Biochemist: The target is an HTH marR-type domain-containing protein from an unclassified Curtobacterium, possibly just one domain of it.

Target: MESSRAETIETLLVSVNRLIRTAVQATGTTTSPAVWRTLGILETDQPLRVGELATASRVSQPTMTRLVGGMLDDGLVSRSVDPDDSRGQRIGITDAGRAHLLAWRATLTRTVGPVFADLDDDQWDVLHEASALIATRTRTEIPA

Starting nanobody, numbered sequentially: EVQLVESGGGLVQAGGSLRLSCVASGIAIEESAMAWYRQPPGNERDWVATIVRDETFYADSVKGRFTVSRDNAKNTLYLQMNSLEPEDTATYYCWDMFGRIWGQGTLVTVSS

Predicted structure:
């Protein structure tokens, strides 16, 4: 019984990771996954300092500084002066960034869709329930 | 193979309007993320507008003046440009994120 649950969790983790890797490879993009993760964090939590953003995106601060520089150049994010620290800056997402993030998610969905195209309604119901459960459980780790 | 063909550019006086078209083949544009970019003379390409699913997004410089839309039956992306200013002078490009394909561009010249 308990080993069956462990096997289920392992299968879930391995399979989702494979699905994501395959979808990203199929898009042919050279854009770092950290860019999409960072835009997603900003969509809900902007504005953030670069250090806060690095922590949330699970990358080093030097890496985040480089990523933010590129996103600024592409117009995906904006910066403002931190009123409490004139050497600091706060990063927010622009409409271009939100458009880019939504377009990326649509690209992944279209890439993955054929994998599940032959499922029937009952099987789609299973996927729907599973995805909703996972979304709920992973969301609760962020809010205080 | 994805192909995008822009048309509708031309010379217009400030305050005028133009509608650009981008006819796509090789994709269904309603299932893609489509965008307009523009390249002013001697400058880099700037993002103008994006349509994905039922959402539209605009650069601040064109908000309220430009409208992106699509006609799924004709597989055509549109950019309605109103209240044109000399600063809108550029070559306008259609872009498909899935195919990573640019069209050939259509020149818009806005005279004062």
């Amino acid at each position: 019984m308990e080993s069956s649950r462990a096997e289920t969790i392992e299968t879930l983790l391995v399979s989702v990771n494979r699905l994501i890797r395959t979808a990203v490879q199929a898009t042919g993009t050279t854009t770092s996954p950290a860019v999409w993760r960072t835009l997603g964090i900003l969509e809900t939590d902007q504005p953030l300092r670069v250090g806060e953003l690095a922590t949330a995106s699970r990358v080093s601060q030097p890496t985040m500084t480089r990523l933010v520089g590129g996103m600024l150049d592409d117009g995906l994010v904006s910066r403002s002066v931190d009123p409490d620290d004139s050497r600091g800056q706060r990063i927010g997402i622009t409409d271009a960034g939100r458009a880019h993030l939504l377009a990326w998610r649509a690209t992944l969905t279209r890439t993955v869709g054929p994998v599940f195209a032959d499922l029937d309604d009952d099987q789609w119901d299973v996927l729907h329930e599973a995805s909703a459960l996972i979304a709920t459980r992973t969301r609760t780790e962020i809010p205080a | 193979e994805v192909q995008l063909v822009e048309s509708g550019g031309g010379l217009v006086q400030a305050g005028g309007s133009l509608r650009l078209s981008c006819v796509a083949s090789g994709i269904a544009i309603e299932e893609s993320a489509m965008a307009w970019y523009r390249q002013p003379p001697g400058n880099e390409r700037d993002w103008v507008a994006t349509i994905v699913r039922d959402e539209t997004f605009y650069a601040d410089s064109v908000k309220g003046r430009f409208t992106v839309s699509r006609d799924n039956a004709k597989n055509t992306l549109y950019l309605q440009m109103n209240s044109l200013e000399p600063e809108d002078t550029a070559t306008y490009y259609c872009w498909d994120m899935f195919g990573r394909i640019w069209g050939q561009g259509t020149l818009v010249t806005v005279s004062s």

Structural biologist: Every structure here is modeled, and every verdict on binding is predicted from those models rather than measured.

Biochemist: What comes of E to K at position 55 with G to D at position 99? In CDR2, E55 grazes target L102; in CDR3, G99 has no stable contact.

Structural biologist: The variant comes out ahead in the prediction and becomes the incumbent. K55 packs against L102, plausibly through its long hydrocarbon stem, while D99 still has no partner. Either edit could be responsible.

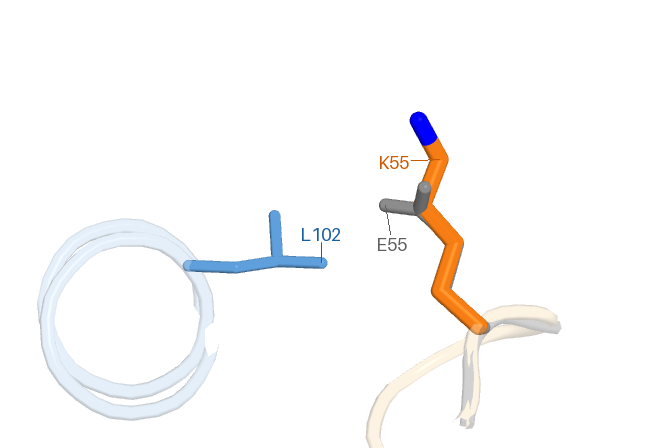
E to K at position 55 beside L102, with the old side chain gray, the new one orange and target residues blue. Only one of the repeated predictions is pictured each time, with dashes for its possible hydrogen bonds; the text goes by what most predictions agree on, which may be fewer bonds.

Biochemist: And M to Y at position 97, where the CDR3 methionine rests on target A103?

Structural biologist: This is expected to be a stronger binder, so it carries forward. Y97 also rests on A103, and a flat ring may cover that small methyl group better. The gain comes despite binder D60 nearing the like-charged target D95.

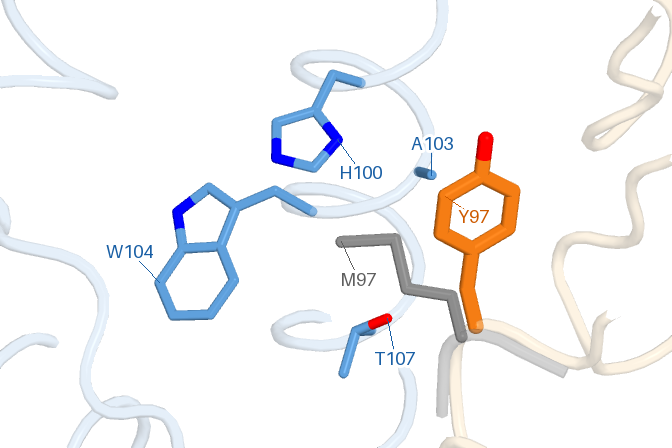
M to Y at position 97, with target H100, A103, W104 and T107.

Biochemist: In CDR2, what about V to L at position 52 and F to L at position 57? V52 touches target L102, and F57 spans target R98, A99 and L102.

Structural biologist: By the model, it is less likely to bind. L52 adds target A106, but L57 retains only A99, and binder I27 and E31 lose target R110. Leucine probably cannot replace the ring's broad face.

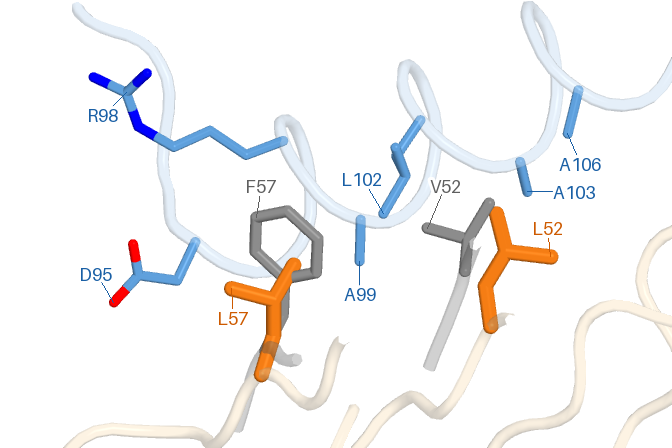
V to L at position 52 and F to L at position 57, near target R98, A99, L102 and A106.

Biochemist: Take S to N at position 32, A to G at position 33 and F to Y at position 98. In CDR1, S32 brushes target R110 and A33 sits on target A103; F98 lies against target T107 and R110.

Structural biologist: The prediction puts this ahead, making it the incumbent. N32 and the backbone of binder A28 hydrogen-bond to R110, replacing contacts from binder I27 and E31. Y98 keeps its packing. G33 eases off A103, perhaps making room for binder V52, which now reaches it. No one edit can claim the gain.

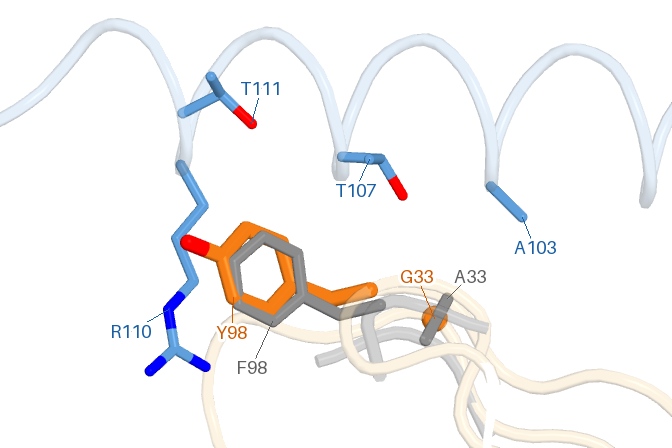
A to G at position 33 and F to Y at position 98, with target A103, T107 and R110.

Biochemist: How about N to P at position 32, K to L at position 55 and F to Y at position 57? N32 bonds to target R110, K55 touches target L102, and F57 covers target R98, A99 and L102.

Structural biologist: A much weaker binder is expected. Proline cannot donate or accept a side-chain hydrogen bond, and L55 hardly reaches L102, though Y57 keeps the ring's contacts. Several small losses may add up.

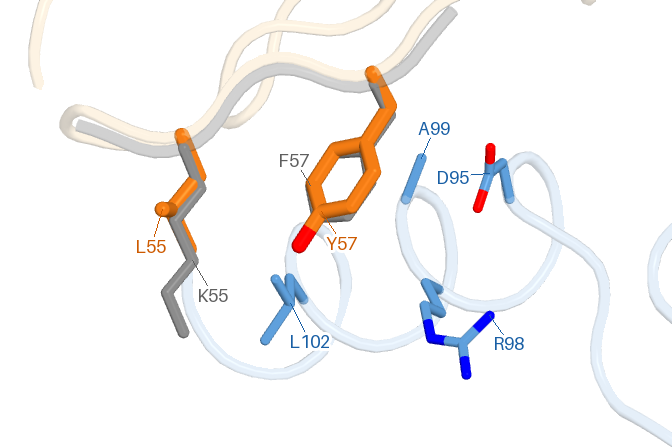
K to L at position 55 and F to Y at position 57, near target R98, A99 and L102.

Biochemist: Suppose F to Y at position 57 comes with Y to N at position 98, whose ring lies on target T107 and R110. F57 again starts on target R98, A99 and L102.

Structural biologist: That falls behind in the prediction. Y57 holds its contacts, but N98 only skims its partners, and binder A28 loses its bond to R110. Asparagine may be too small here.

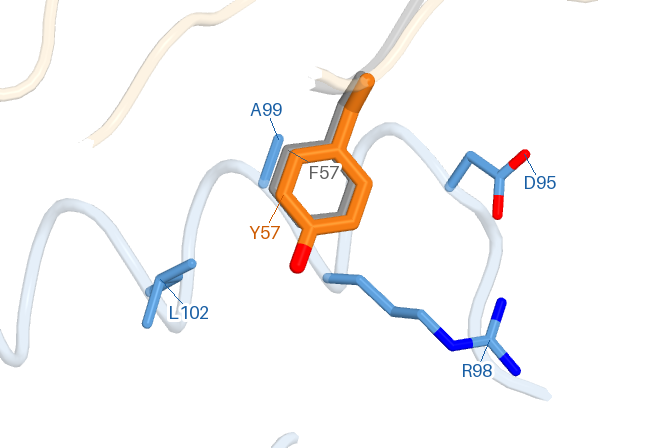
F to Y at position 57, with target D95, R98, A99 and L102.

Biochemist: What of A to I at position 28 and Y to D at position 58? A28's backbone bonds to target R110, and Y58 brushes target D95.

Structural biologist: The prediction is about level, so the incumbent stays. I28 keeps the bond, which needs no particular side-chain group, and D58 remains marginal.

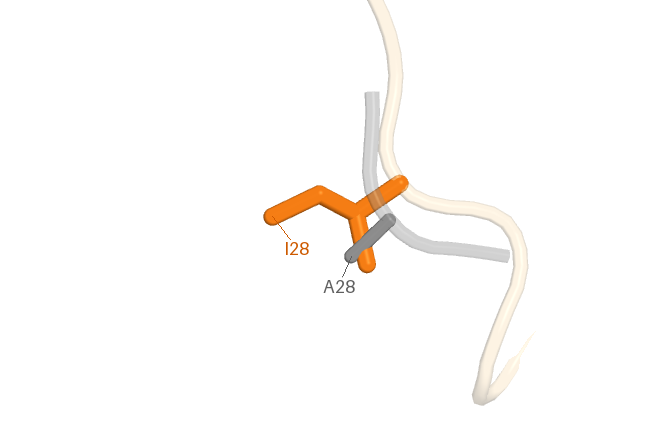
A to I at position 28, with no target residue close enough to draw.

Biochemist: And Y to D at position 98 alone, replacing the ring on target T107 and R110?

Structural biologist: It is less likely to bind, by the model. D98 touches and hydrogen-bonds to T107 and forms a salt bridge with R110, while binder A28's bond disappears. Exposed charge pairs compete with water, so they probably repay less than the ring's packing.

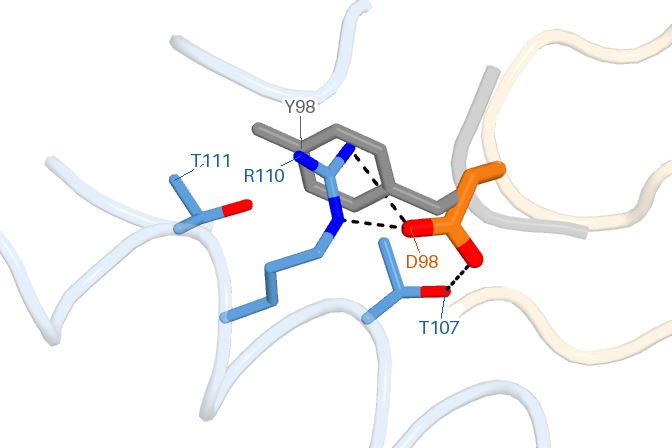
Y to D at position 98, with target T107, R110 and T111.

Biochemist: N32 hydrogen-bonds to target R110. What does N to V at position 32 do?

Structural biologist: Predicted binding hardly changes, and N32 stays. Binder positions 28 and 32 lose their bonds to R110, but binder E31 forms a salt bridge with it, and binder R53 engages target A106 and T109. These contacts seem interchangeable.

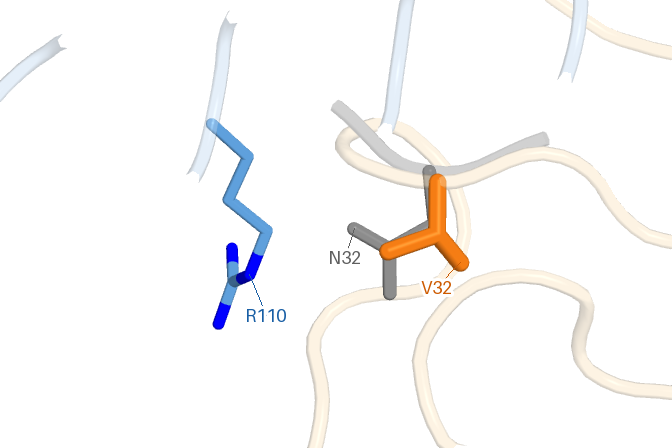
N to V at position 32, beside target R110.

Biochemist: Consider K to R at position 55, F to Y at position 57 and Y to W at position 98. The old residues touch target L102, the R98, A99 and L102 patch, and T107 and R110, respectively.

Structural biologist: It comes out far behind in the prediction. All that packing survives, W98 adds target T111, and binder E31 replaces A28 at R110. The contacts don't explain the drop.

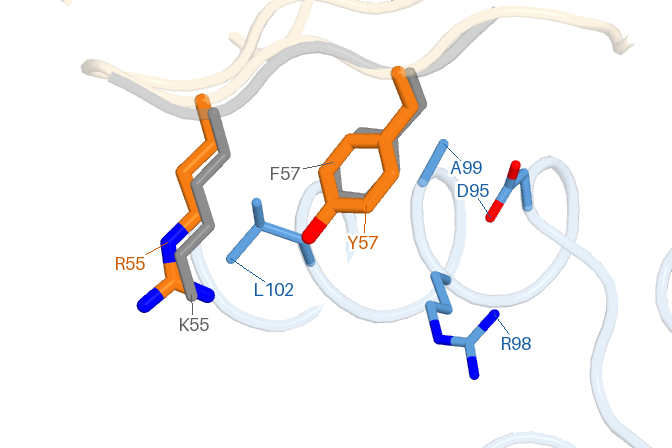
K to R at position 55 and F to Y at position 57, near target R98, A99 and L102.

Biochemist: What about R to M at position 53, Y to K at position 98 and R to L at position 100? Binder R53 grazes target T109, Y98 lies on target T107 and R110, and binder R100 skims the target's T27, G28 and T29.

Structural biologist: The model makes binding far less likely and cannot place the nanobody reliably. Lysine might repel R110, but that is conjecture.

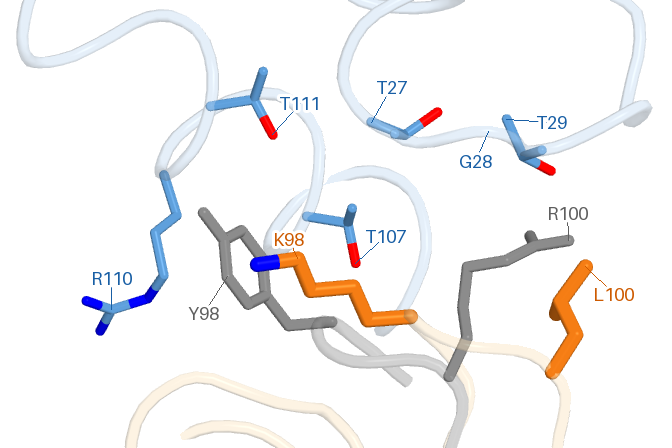
Y to K at position 98 and R to L at position 100, near target T29, T107 and R110.

Biochemist: Then V to D at position 52, Y to E at position 98 and R to Q at position 100? V52 contacts target L102 and A103, Y98 covers target T107 and R110, and R100 brushes target T27 through T29.

Structural biologist: Expect a much weaker binder. The pose shifts: D52 retains only L102, E98 makes glancing contact, and binder A28 and N32 release R110, although Q100 bonds to T107. Charges probably suit these packing positions poorly.

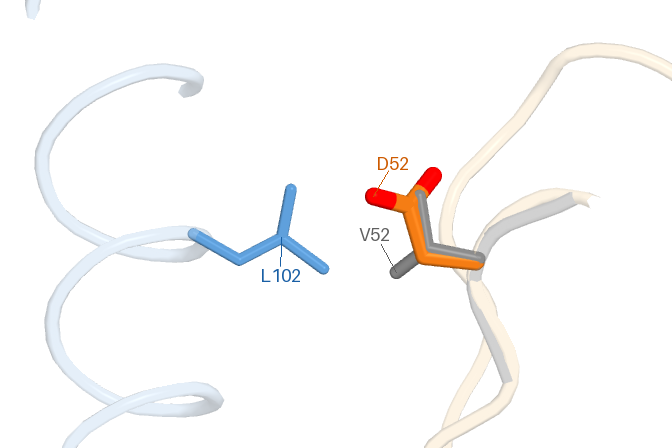
V to D at position 52 beside target L102, with the old binder laid onto the new pose.

Biochemist: How do A to L at position 28, G to P at position 33 and Y to F at position 98 fare? A28 bonds to target R110, G33 grazes target A103, and Y98 rests on target T107 and R110.

Structural biologist: They trail the incumbent in the prediction. F98 keeps its packing and P33 presses on target A103 and A106, but L28 loses its bond and binder K55 leaves target L102. Proline may distort CDR1.

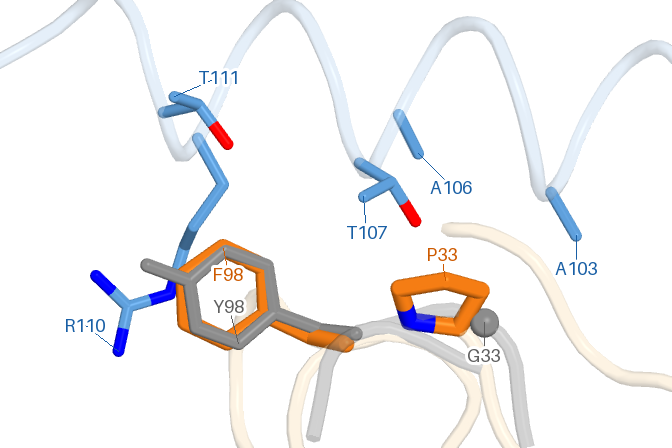
G to P at position 33 and Y to F at position 98, near target A103, A106, T107 and R110.

Biochemist: And F to Y at position 57 with R to H at position 100? F57 covers target R98, A99 and L102, while R100 skims target T27 through T29.

Structural biologist: Binding is predicted to be weaker, although Y57 keeps its partners and H100 packs against T29. The contacts offer no explanation. Every variant with Y57 loses ground, so its hydroxyl is suspect, but it never appears alone.

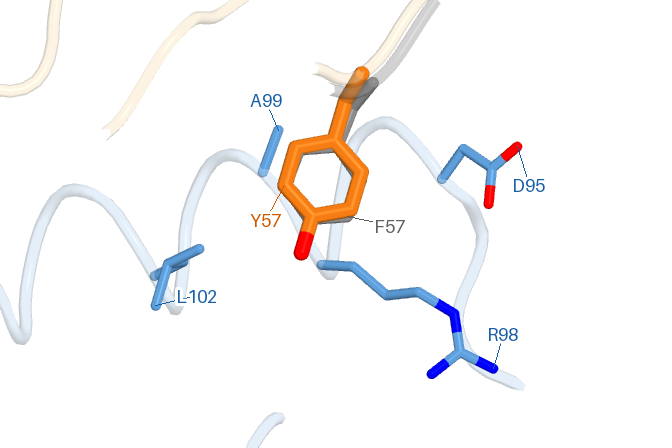
F to Y at position 57, among target D95, R98, A99 and L102.

Biochemist: Y97 sits on target A103. What happens with Y to F at position 97?

Structural biologist: The prediction is essentially a tie, and Y97 stays. F97 also covers A103, suggesting that the ring matters more than the hydroxyl.

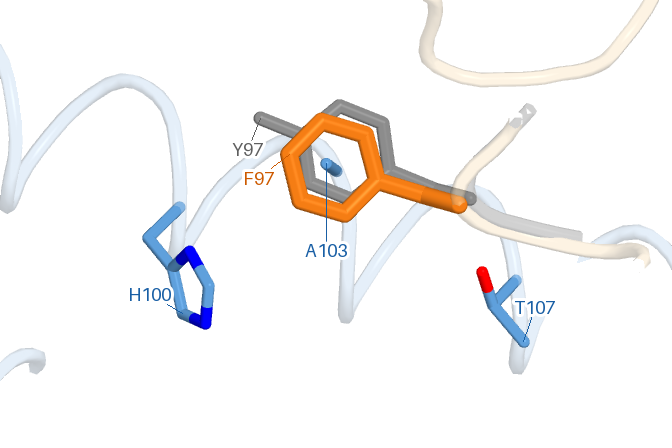
Y to F at position 97, with target H100, A103 and T107.

Biochemist: What about T to I at position 50, Y to Q at position 97 and R to Y at position 100? T50 touches target A99, Y97 covers target A103, and R100 brushes target T27 through T29.

Structural biologist: This is far less likely to bind, by the model, and no trustworthy pose emerges. Losing the ring at 97 may contribute, but the edits cannot be separated.

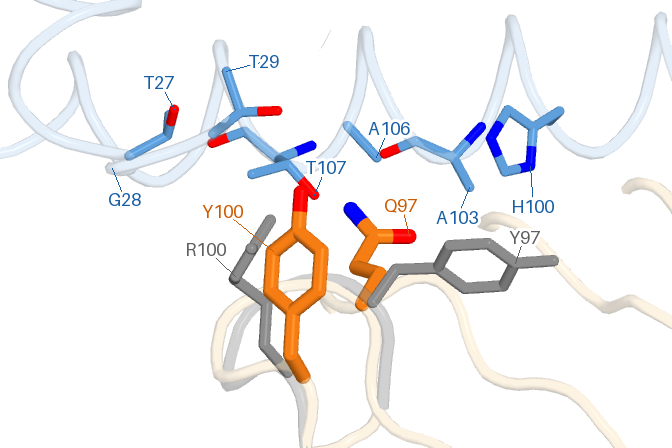
Y to Q at position 97 and R to Y at position 100, laid onto the earlier design's pose near target T29 and A103.

Biochemist: Which design is best overall?

Structural biologist: The incumbent, carrying N32, G33, K55, Y97, Y98 and D99. It comes out far ahead of the start in the prediction, with a confidently modeled interface.

Its sequence: EVQLVESGGGLVQAGGSLRLSCVASGIAIEENGMAWYRQPPGNERDWVATIVRDKTFYADSVKGRFTVSRDNAKNTLYLQMNSLEPEDTATYYCWDYYDRIWGQGTLVTVSS

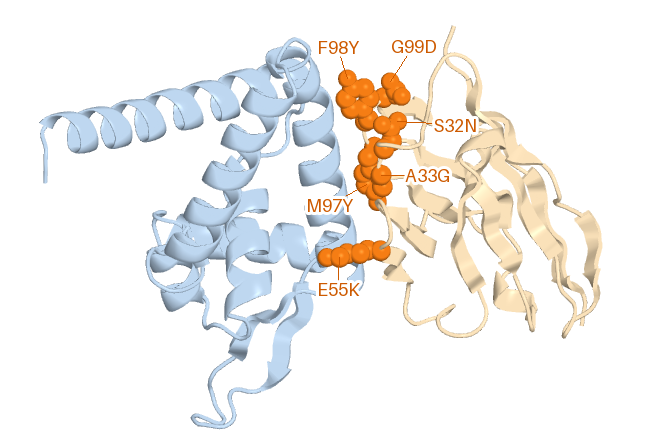
The whole final complex, target pale blue and binder pale orange, with side chains that differ from the start as orange spheres.

Biochemist: So what does this target want?

Structural biologist: The predictions favor aromatic rings laid along its helical face: tyrosine or phenylalanine at binder position 97 on target A103, tyrosine at 98 on target T107 and R110, and, less certainly, phenylalanine at 57 across target R98, A99 and L102. Binder W47, T50, V52 and K55 complete the packing, and binder K63 pairs with target D95. CDR1 offers polar contacts to R110, with some freedom at positions 28 and 32.

The clearest thing to avoid is trading the ring at 98 for aspartate, even for a salt bridge. Other polar replacements at 52, 97 or 98, tryptophan at 98, prolines in CDR1, and changes to F57 or R100 also accompany weaker predicted binding, though only in combination with other edits.